The target is a DUF6455 family protein from an unclassified Microvirga, and the sequence used here may be a single domain of it. Its binding site is mostly helical, with a short stretch of loop, and mixes hydrophobic side chains with arginines and glutamates.

Target sequence: MGSGSPKEPTLRARSWPRSRWVERQASLFGRMMERVGAQPGATARERFEGGFAAACRRCLACPNATDCGRWLEGGGAGEPPSFCANAAFLNRVRASGTA

The starting binder is a nanobody (VHH): DVQLQASGGGSVQAGGSLRLSCVASQNISDFFFMGWYRQVPGSQRERVALIFDGRIDYAGSVEGRFTISRDNAKNSIYLQMNNLKPEDSAVYYCRAFGFRDYWGQGTQVTVSS

The two are predicted to dock like this:
């Protein structure tokens, strides 16, 4: 079975080991939340009920994992990058001050 | 924070069974990804089983012998390990991750031939 890079469009479209992909994407999501100041504290999880779960699902299907990793390694912080499917959600969390 | 307490390890003869439990100190429904990993001294931790987003994934070496399950009402996950082999001997760790990443302290499994 051939394999593609982590930038592949969806889990359904490629035969990557699912657990390795899940682990990578979860790490990228956690790092992104930390860098933009949108960490999921108890108050934020309550205020944005369901939002963090939906954001996680978007990361599992993300075609921009390589760009995400590059942004993080380059010291990205503050406003989420425009390529990120979670940018609007992360901006709502960081603006709320509940993190 | 969330604390994970793993238990159920022990010594067993090859062919035997053990059931591992991992109890979270808080509601675990917020964690979409939970699982079991194991580590033999001198090696990296390796994935044994993950349960995530309505799906389950096993390492090939344990598929058909191990079963992961999750009980959100008890804030717990379990690993039923059947037909144990000496190569299954390791410290087993539970993990809860997604928007945060938590590890349990581990529980020793020793399988003698």

Residues are numbered sequentially along each chain, not by an antibody scheme. Every structure and binding outcome here is a prediction from a modeled interface, not a measurement.

In the starting model, the binder's Phe33 lies against target Val22, Cys56 and Leu60, and its Phe99 against target Met33, Pro40 and Arg45. Binder Asp30, Asp53 and Arg95 form salt bridges with target Arg45, Arg57 and Glu23, respectively. Each design is made from the current lead, initially this nanobody, and compared with it.

The first replacement is F32Y, in CDR1, where the phenylalanine rests on target Ala53 and Arg57. The design scores level with the current lead and is set aside. Tyr32 finds no steady contact, but the binder shifts and its Phe31 meets target Pro40, Arg45 and Phe52, which may offset the loss.

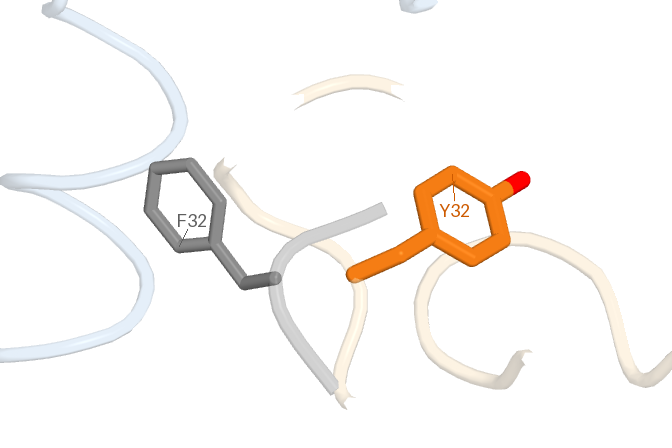
F32Y, with the old binder laid onto the new pose, the old side chain gray and the new one orange; target residues, blue in close-ups, are too distant to be drawn here. The close-ups each come from a single predicted structure, whose polar contacts are dashed; a bond that most other predictions lack is treated as absent in the text.

F33W+F97L changes binder Phe33, the CDR1 ring on target Val22, Cys56 and Leu60, and binder Phe97, a CDR3 ring on target Glu23 and Ala26. Predicted affinity is lower. The model gives no reliable placement, so contacts cannot explain the result, and either replacement could be responsible.

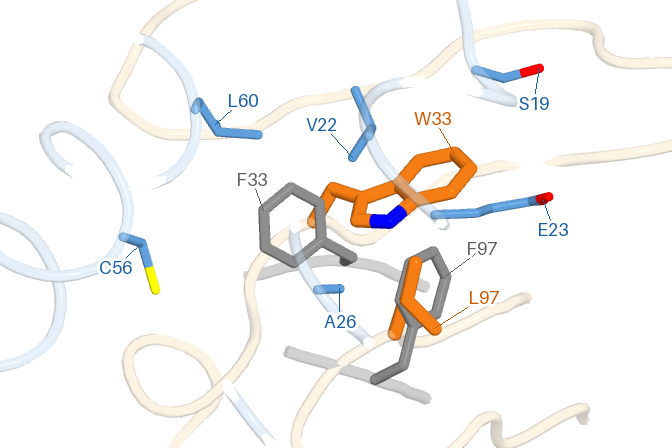
F33W+F97L, with target Ser19, Val22, Glu23, Ala26, Cys56 and Leu60.

F52L+F97Y alters the same CDR3 ring along with the binder's Phe52, which touches target Val22 from CDR2. The prediction is about even, and the current lead stays. Leu52 reaches target Val22 and Leu60, and Tyr97 meets target Ala26 and Ser27. As the pose shifts, binder Phe33 leaves target Cys56 and Leu60 while binder Phe32 gains target Gln25, Ala26 and Phe29, apparently a fair trade.

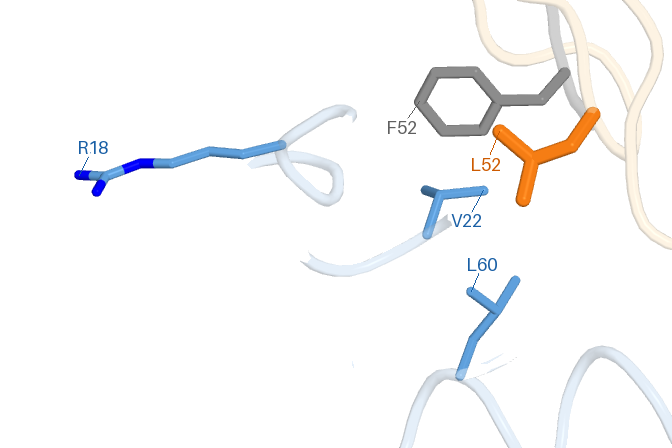
F52L, with target Arg18, Val22 and Leu60.

G98W puts a large ring on a CDR3 glycine that only grazes target Ala26 and Phe29. Predicted affinity is essentially unchanged, so the glycine remains. In a shifted pose, Trp98 lies against target Pro40, Arg45 and Phe52. Binder Phe99 already covers part of that surface in the current lead, so another ring may have little to add.

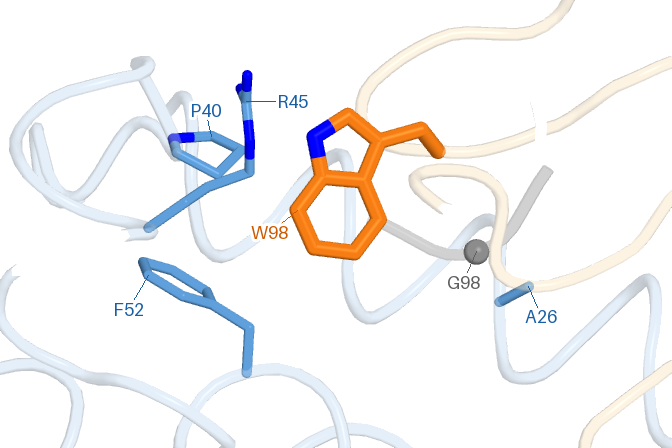
G98W, with target Ala26, Pro40, Arg45 and Phe52.

R95A shortens the CDR3 arginine that pairs with target Glu23. This design scores far below the current lead, and the model cannot settle on a pose. Losing the charge pair is a plausible cause, although the long side chain may also support the binder's own loops.

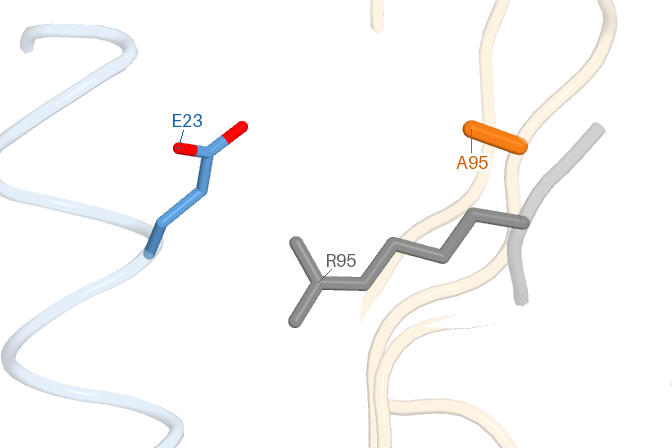
R95A, with target Glu23.

In CDR2, L50Y replaces a leucine that sits against target Ser19. The design comes out behind in the prediction. Tyr50 touches target Ser19 and Val22, but the binder moves: its Phe32 loses target Ala53, and its Phe33 loses target Cys56 and Leu60. The larger ring probably makes room for itself at the expense of CDR1.

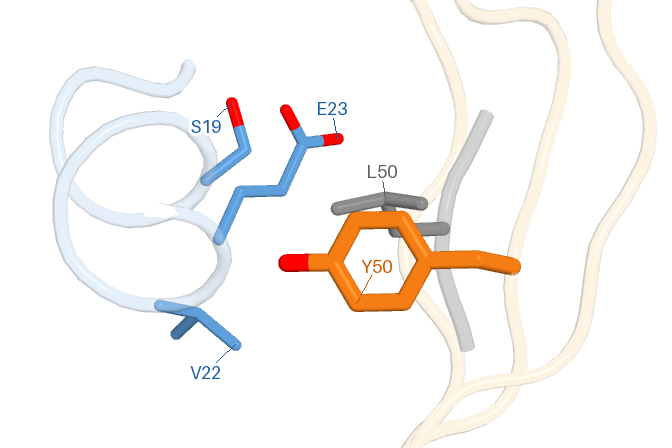
L50Y, with target Ser19, Val22 and Glu23.

F32V+D57Y changes the CDR1 ring on target Ala53 and Arg57, plus a CDR2 aspartate that just brushes target Arg18 and Ser19. By the model, it is less likely to bind. Val32 keeps the old partners and adds target Cys56, while Tyr57 finds target Trp16. However, the pose shifts, drawing binder Phe33 off target Cys56 and Leu60 and loosening binder Tyr37 from target Glu23. These losses may outweigh the gains.

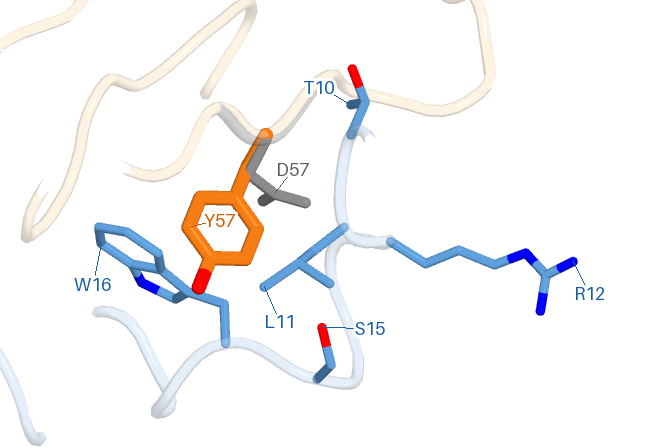
D57Y, with the old binder laid onto the new pose, and target Thr10, Leu11, Arg12, Ser15 and Trp16.

F32M exchanges that same CDR1 ring, on target Ala53 and Arg57, for methionine. The design scores above the current lead and takes its place. Met32 retains both contacts and adds target Cys56, suggesting that a flexible hydrophobic chain follows this surface better than a rigid ring. Elsewhere, binder Asn27 gains a backbone hydrogen bond to target Arg45. Binder Arg95 loses its salt bridge to target Glu23, so that bridge alone may not explain the R95A result.

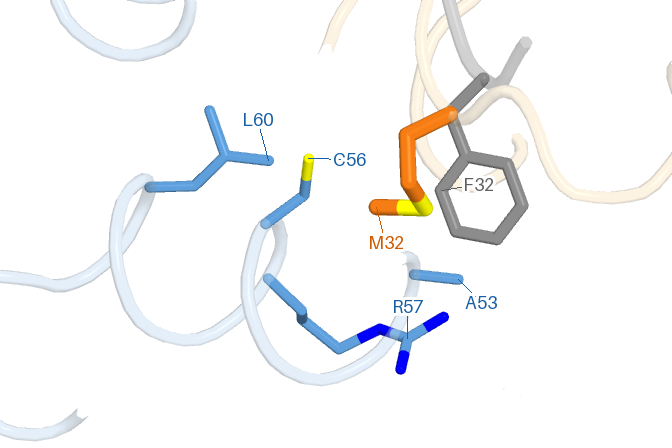
F32M, with target Ala53, Cys56, Arg57 and Leu60.

With Met32 in place, F52W enlarges the CDR2 ring that touches target Val22. Predicted affinity is higher, and this becomes the current lead. Trp52 spans target Arg18 and Val22, and binder Asp57 gains a hydrogen bond to the backbone of target Ser19. The broad indole probably covers more of the helix, where arginine offers a long surface for a ring to lie on.

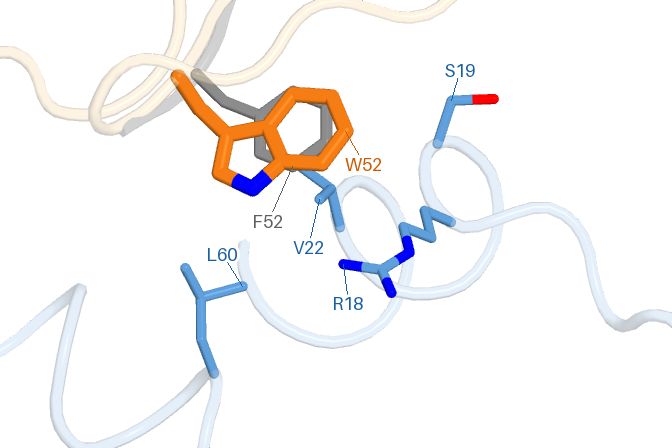
F52W, with target Arg18, Ser19, Val22 and Leu60.

Q26R+R100Y replaces a CDR1 glutamine that hydrogen-bonds to target Arg45, and a CDR3 arginine that rests on target Pro40 and bonds to its backbone. The pair comes out far behind in the prediction. Arg26 merely skims target Ala42, while Tyr100 keeps the backbone bond and touches target Gln39. Binder Asn27, Trp52 and Phe99 also lose contacts. A positive charge near target Arg45 may be unwelcome, or binder Arg100 may be missed; the design cannot separate the two.

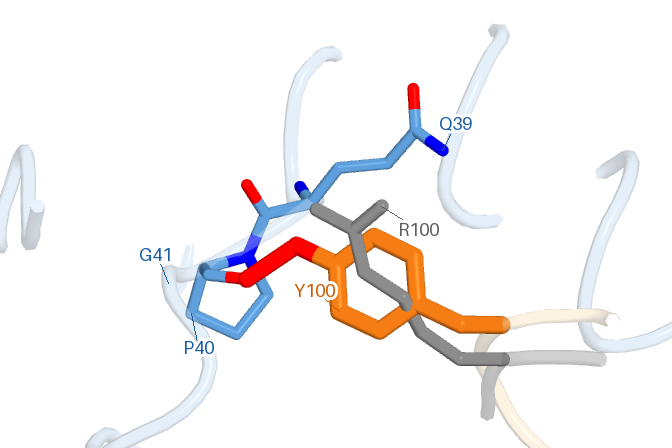
R100Y, with target Gln39, Pro40 and Gly41.

D53E lengthens the CDR2 acid that pairs with target Arg57. It scores about the same as the current lead and is not kept. Glu53 preserves the salt bridge and also lies along the arginine, while contacts elsewhere are both gained and lost. Either acid seems able to serve here.

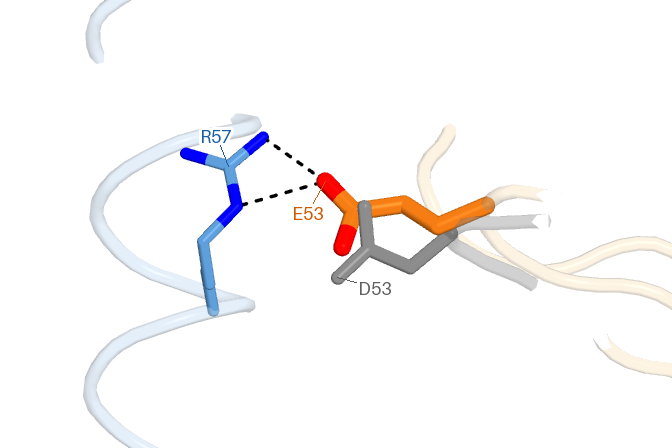
D53E, with target Arg57.

W52L+F99W changes the binder's tryptophan on target Arg18 and Val22, and its CDR3 phenylalanine on target Met33, Pro40, Arg45 and Phe52. Predicted affinity is much lower. Leu52 touches target Ser19 and Val22, and Trp99 adds target Phe29 to the old partners. Meanwhile binder Met32 loses target Cys56, and binder Arg47 and Asp57 lose contacts with target Ser19. Reduced coverage at binder position 52 or crowding at 99 could account for this.

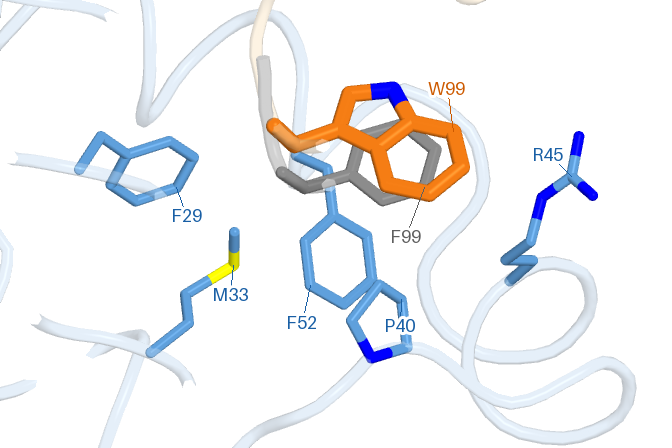
F99W, with target Phe29, Met33, Pro40, Arg45 and Phe52.

W52Q+F97I again replaces the tryptophan on target Arg18 and Val22, now together with the ring on target Glu23 and Ala26. The design is far less likely to bind, by the model. No dependable pose emerges, so there are no contacts to show which replacement matters more.

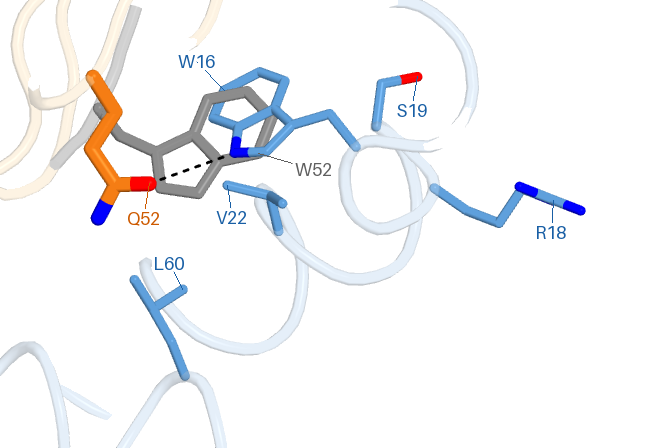
W52Q, with target Trp16, Arg18, Ser19, Val22 and Leu60.

F33A+F97Q removes two binder rings: Phe33, on target Val22, Ala26, Cys56 and Leu60, and Phe97, on target Glu23 and Ala26. It comes out ahead in the prediction, and both replacements enter the current lead. Ala33 hardly reaches target Val22, and Gln97 rests on target Ala26. The binder resettles so that its Met32 leaves target Ala53 and Arg57 for Ala26, Phe29 and Leu60. Removing bulk probably lets the methionine into this more hydrophobic patch, though neither replacement can be credited alone.

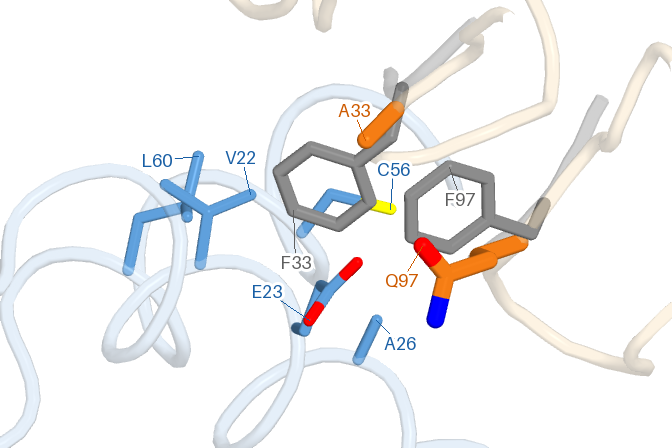
F33A+F97Q, with target Val22, Glu23, Ala26, Cys56 and Leu60.

W52R+R100N acts on this new pose, in which binder Trp52 lies on target Val22 and Leu60, and binder Arg100 touches and hydrogen-bonds to target Gln39. The design scores far below the current lead. Its placement is uncertain, so any reason is tentative: a charge may suit that nonpolar surface poorly, and asparagine may be too short to stand in for arginine.

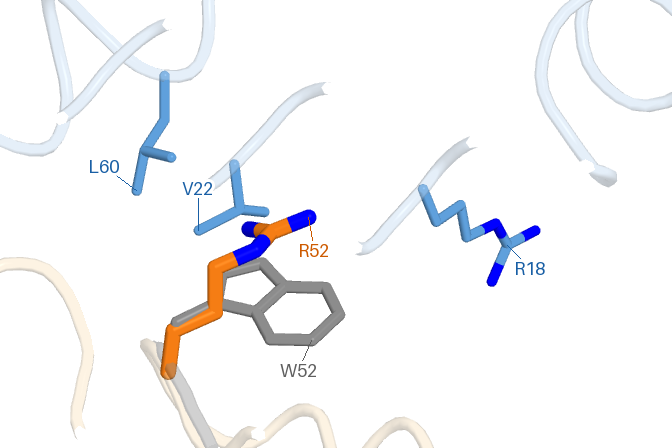
W52R, with the variant laid onto the earlier design's pose, and target Arg18, Val22 and Leu60.

R100D changes only the CDR3 arginine that bonds to target Gln39, reversing its charge. Predicted affinity is far lower. Asp100 makes no lasting contact with the target. This isolates the position and suggests that arginine's reach, its positive charge or both matter beside the target loop.

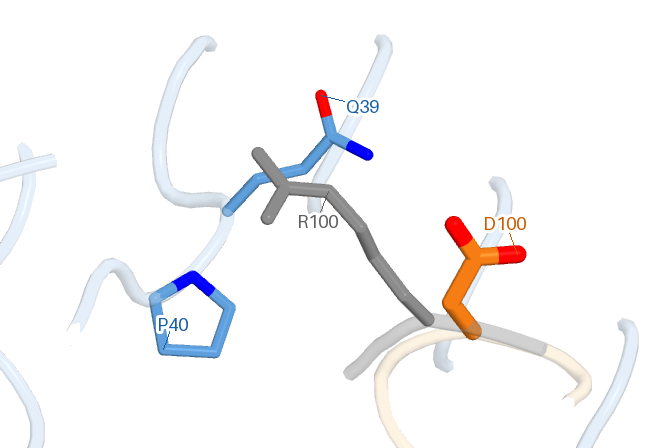
R100D, with target Gln39 and Pro40.

A33L+R100E enlarges the CDR1 alanine that grazes target Val22 and puts glutamate in place of the arginine on target Gln39. In the prediction, it falls far behind. Leu33 contacts target Val22 and Glu23, but Glu100 scarcely reaches target Gln39. CDR2 gains some contacts, while binder Asp30 loses its salt bridge to target Arg45 and framework Tyr37 and Arg47 lose packing. Given R100D, the acid is a likely cause, though the leucine may contribute.

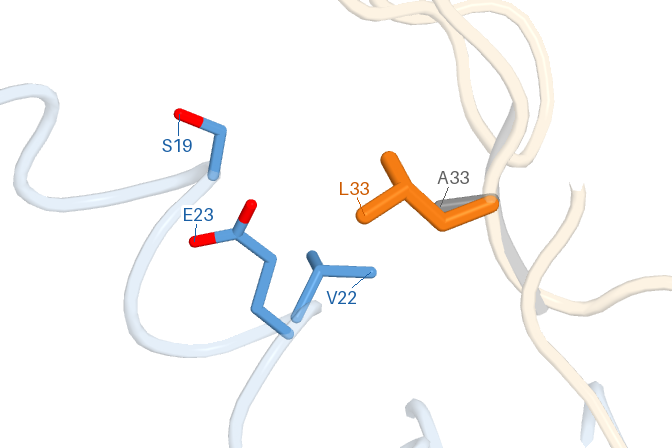
A33L, with the old binder laid onto the new pose, and target Ser19, Val22 and Glu23.

S29H+D30L changes two CDR1 neighbors, a serine with no steady target contact and the aspartate that pairs with target Arg45. By the model, the design is more likely to bind, and it becomes the current lead. His29 rests on target Glu49, and Leu30 on target Arg45, Glu49 and Phe52. Binder Asp1 now forms a salt bridge with target Arg45, and binder Asn27 hydrogen-bonds to target Glu49. The pair seems to add packing while another acid takes over the charge pairing.

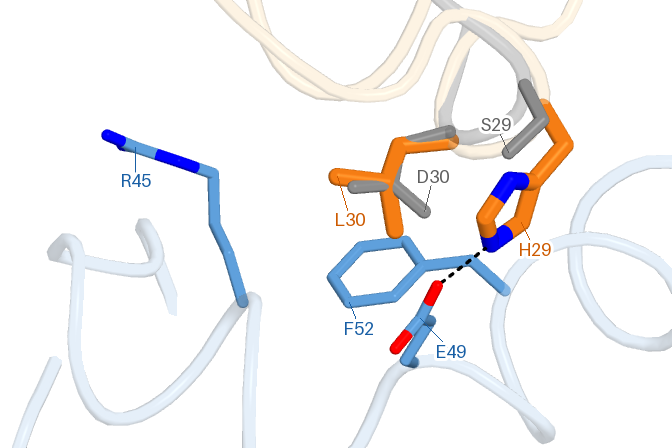
S29H+D30L, with target Arg45, Glu49 and Phe52.

This design is the best overall. It carries S29H+D30L+F32M+F33A+F52W+F97Q, has a confidently modeled interface, and shows far higher predicted affinity than the starting nanobody.

Final sequence: DVQLQASGGGSVQAGGSLRLSCVASQNIHLFMAMGWYRQVPGSQRERVALIWDGRIDYAGSVEGRFTISRDNAKNSIYLQMNNLKPEDSAVYYCRAQGFRDYWGQGTQVTVSS

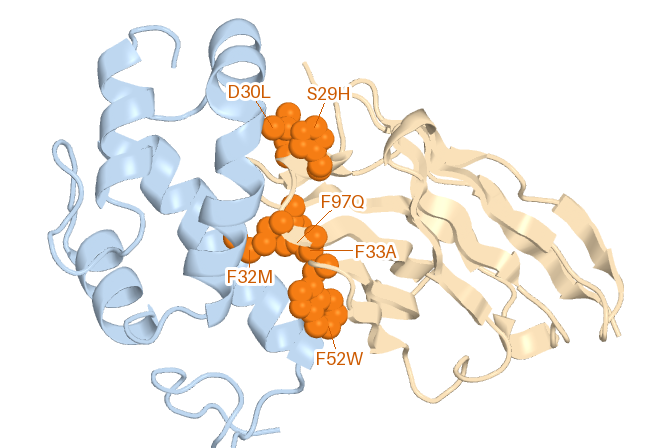
The whole final complex, with the target pale blue, the binder pale orange and the side chains that differ from the start as orange spheres.

Against this target, the predictions favor hydrophobic side chains of particular shapes. Binder position 32 suits a flexible methionine, which ends up among target Gln25, Ala26, Phe29, Cys56, Cys59 and Leu60 when accompanied by alanine at 33 and glutamine at 97. Binder position 52 suits a broad tryptophan over target Arg18, Val22 and Leu60. Binder Leu30, introduced with His29, joins the original Phe99 around target Arg45 and Phe52.

Around these, the predictions favor polar partners: binder Tyr37, Arg47 and Arg95 at target Glu23, binder Asp1 and Gln26 at target Arg45, and either acid at binder position 53 beside target Arg57. They also favor keeping binder Arg100, although it is not among the final model's steady contacts.

The replacements to avoid, by the model, are alanine at binder position 95, an acid at 100 and a bulky tyrosine at 50. Giving up Trp52 also looks unfavorable, though it is tested only in pairs. Above all, the predictions favor side chains that fit with their neighbors, since extra contacts at one position often come with losses elsewhere.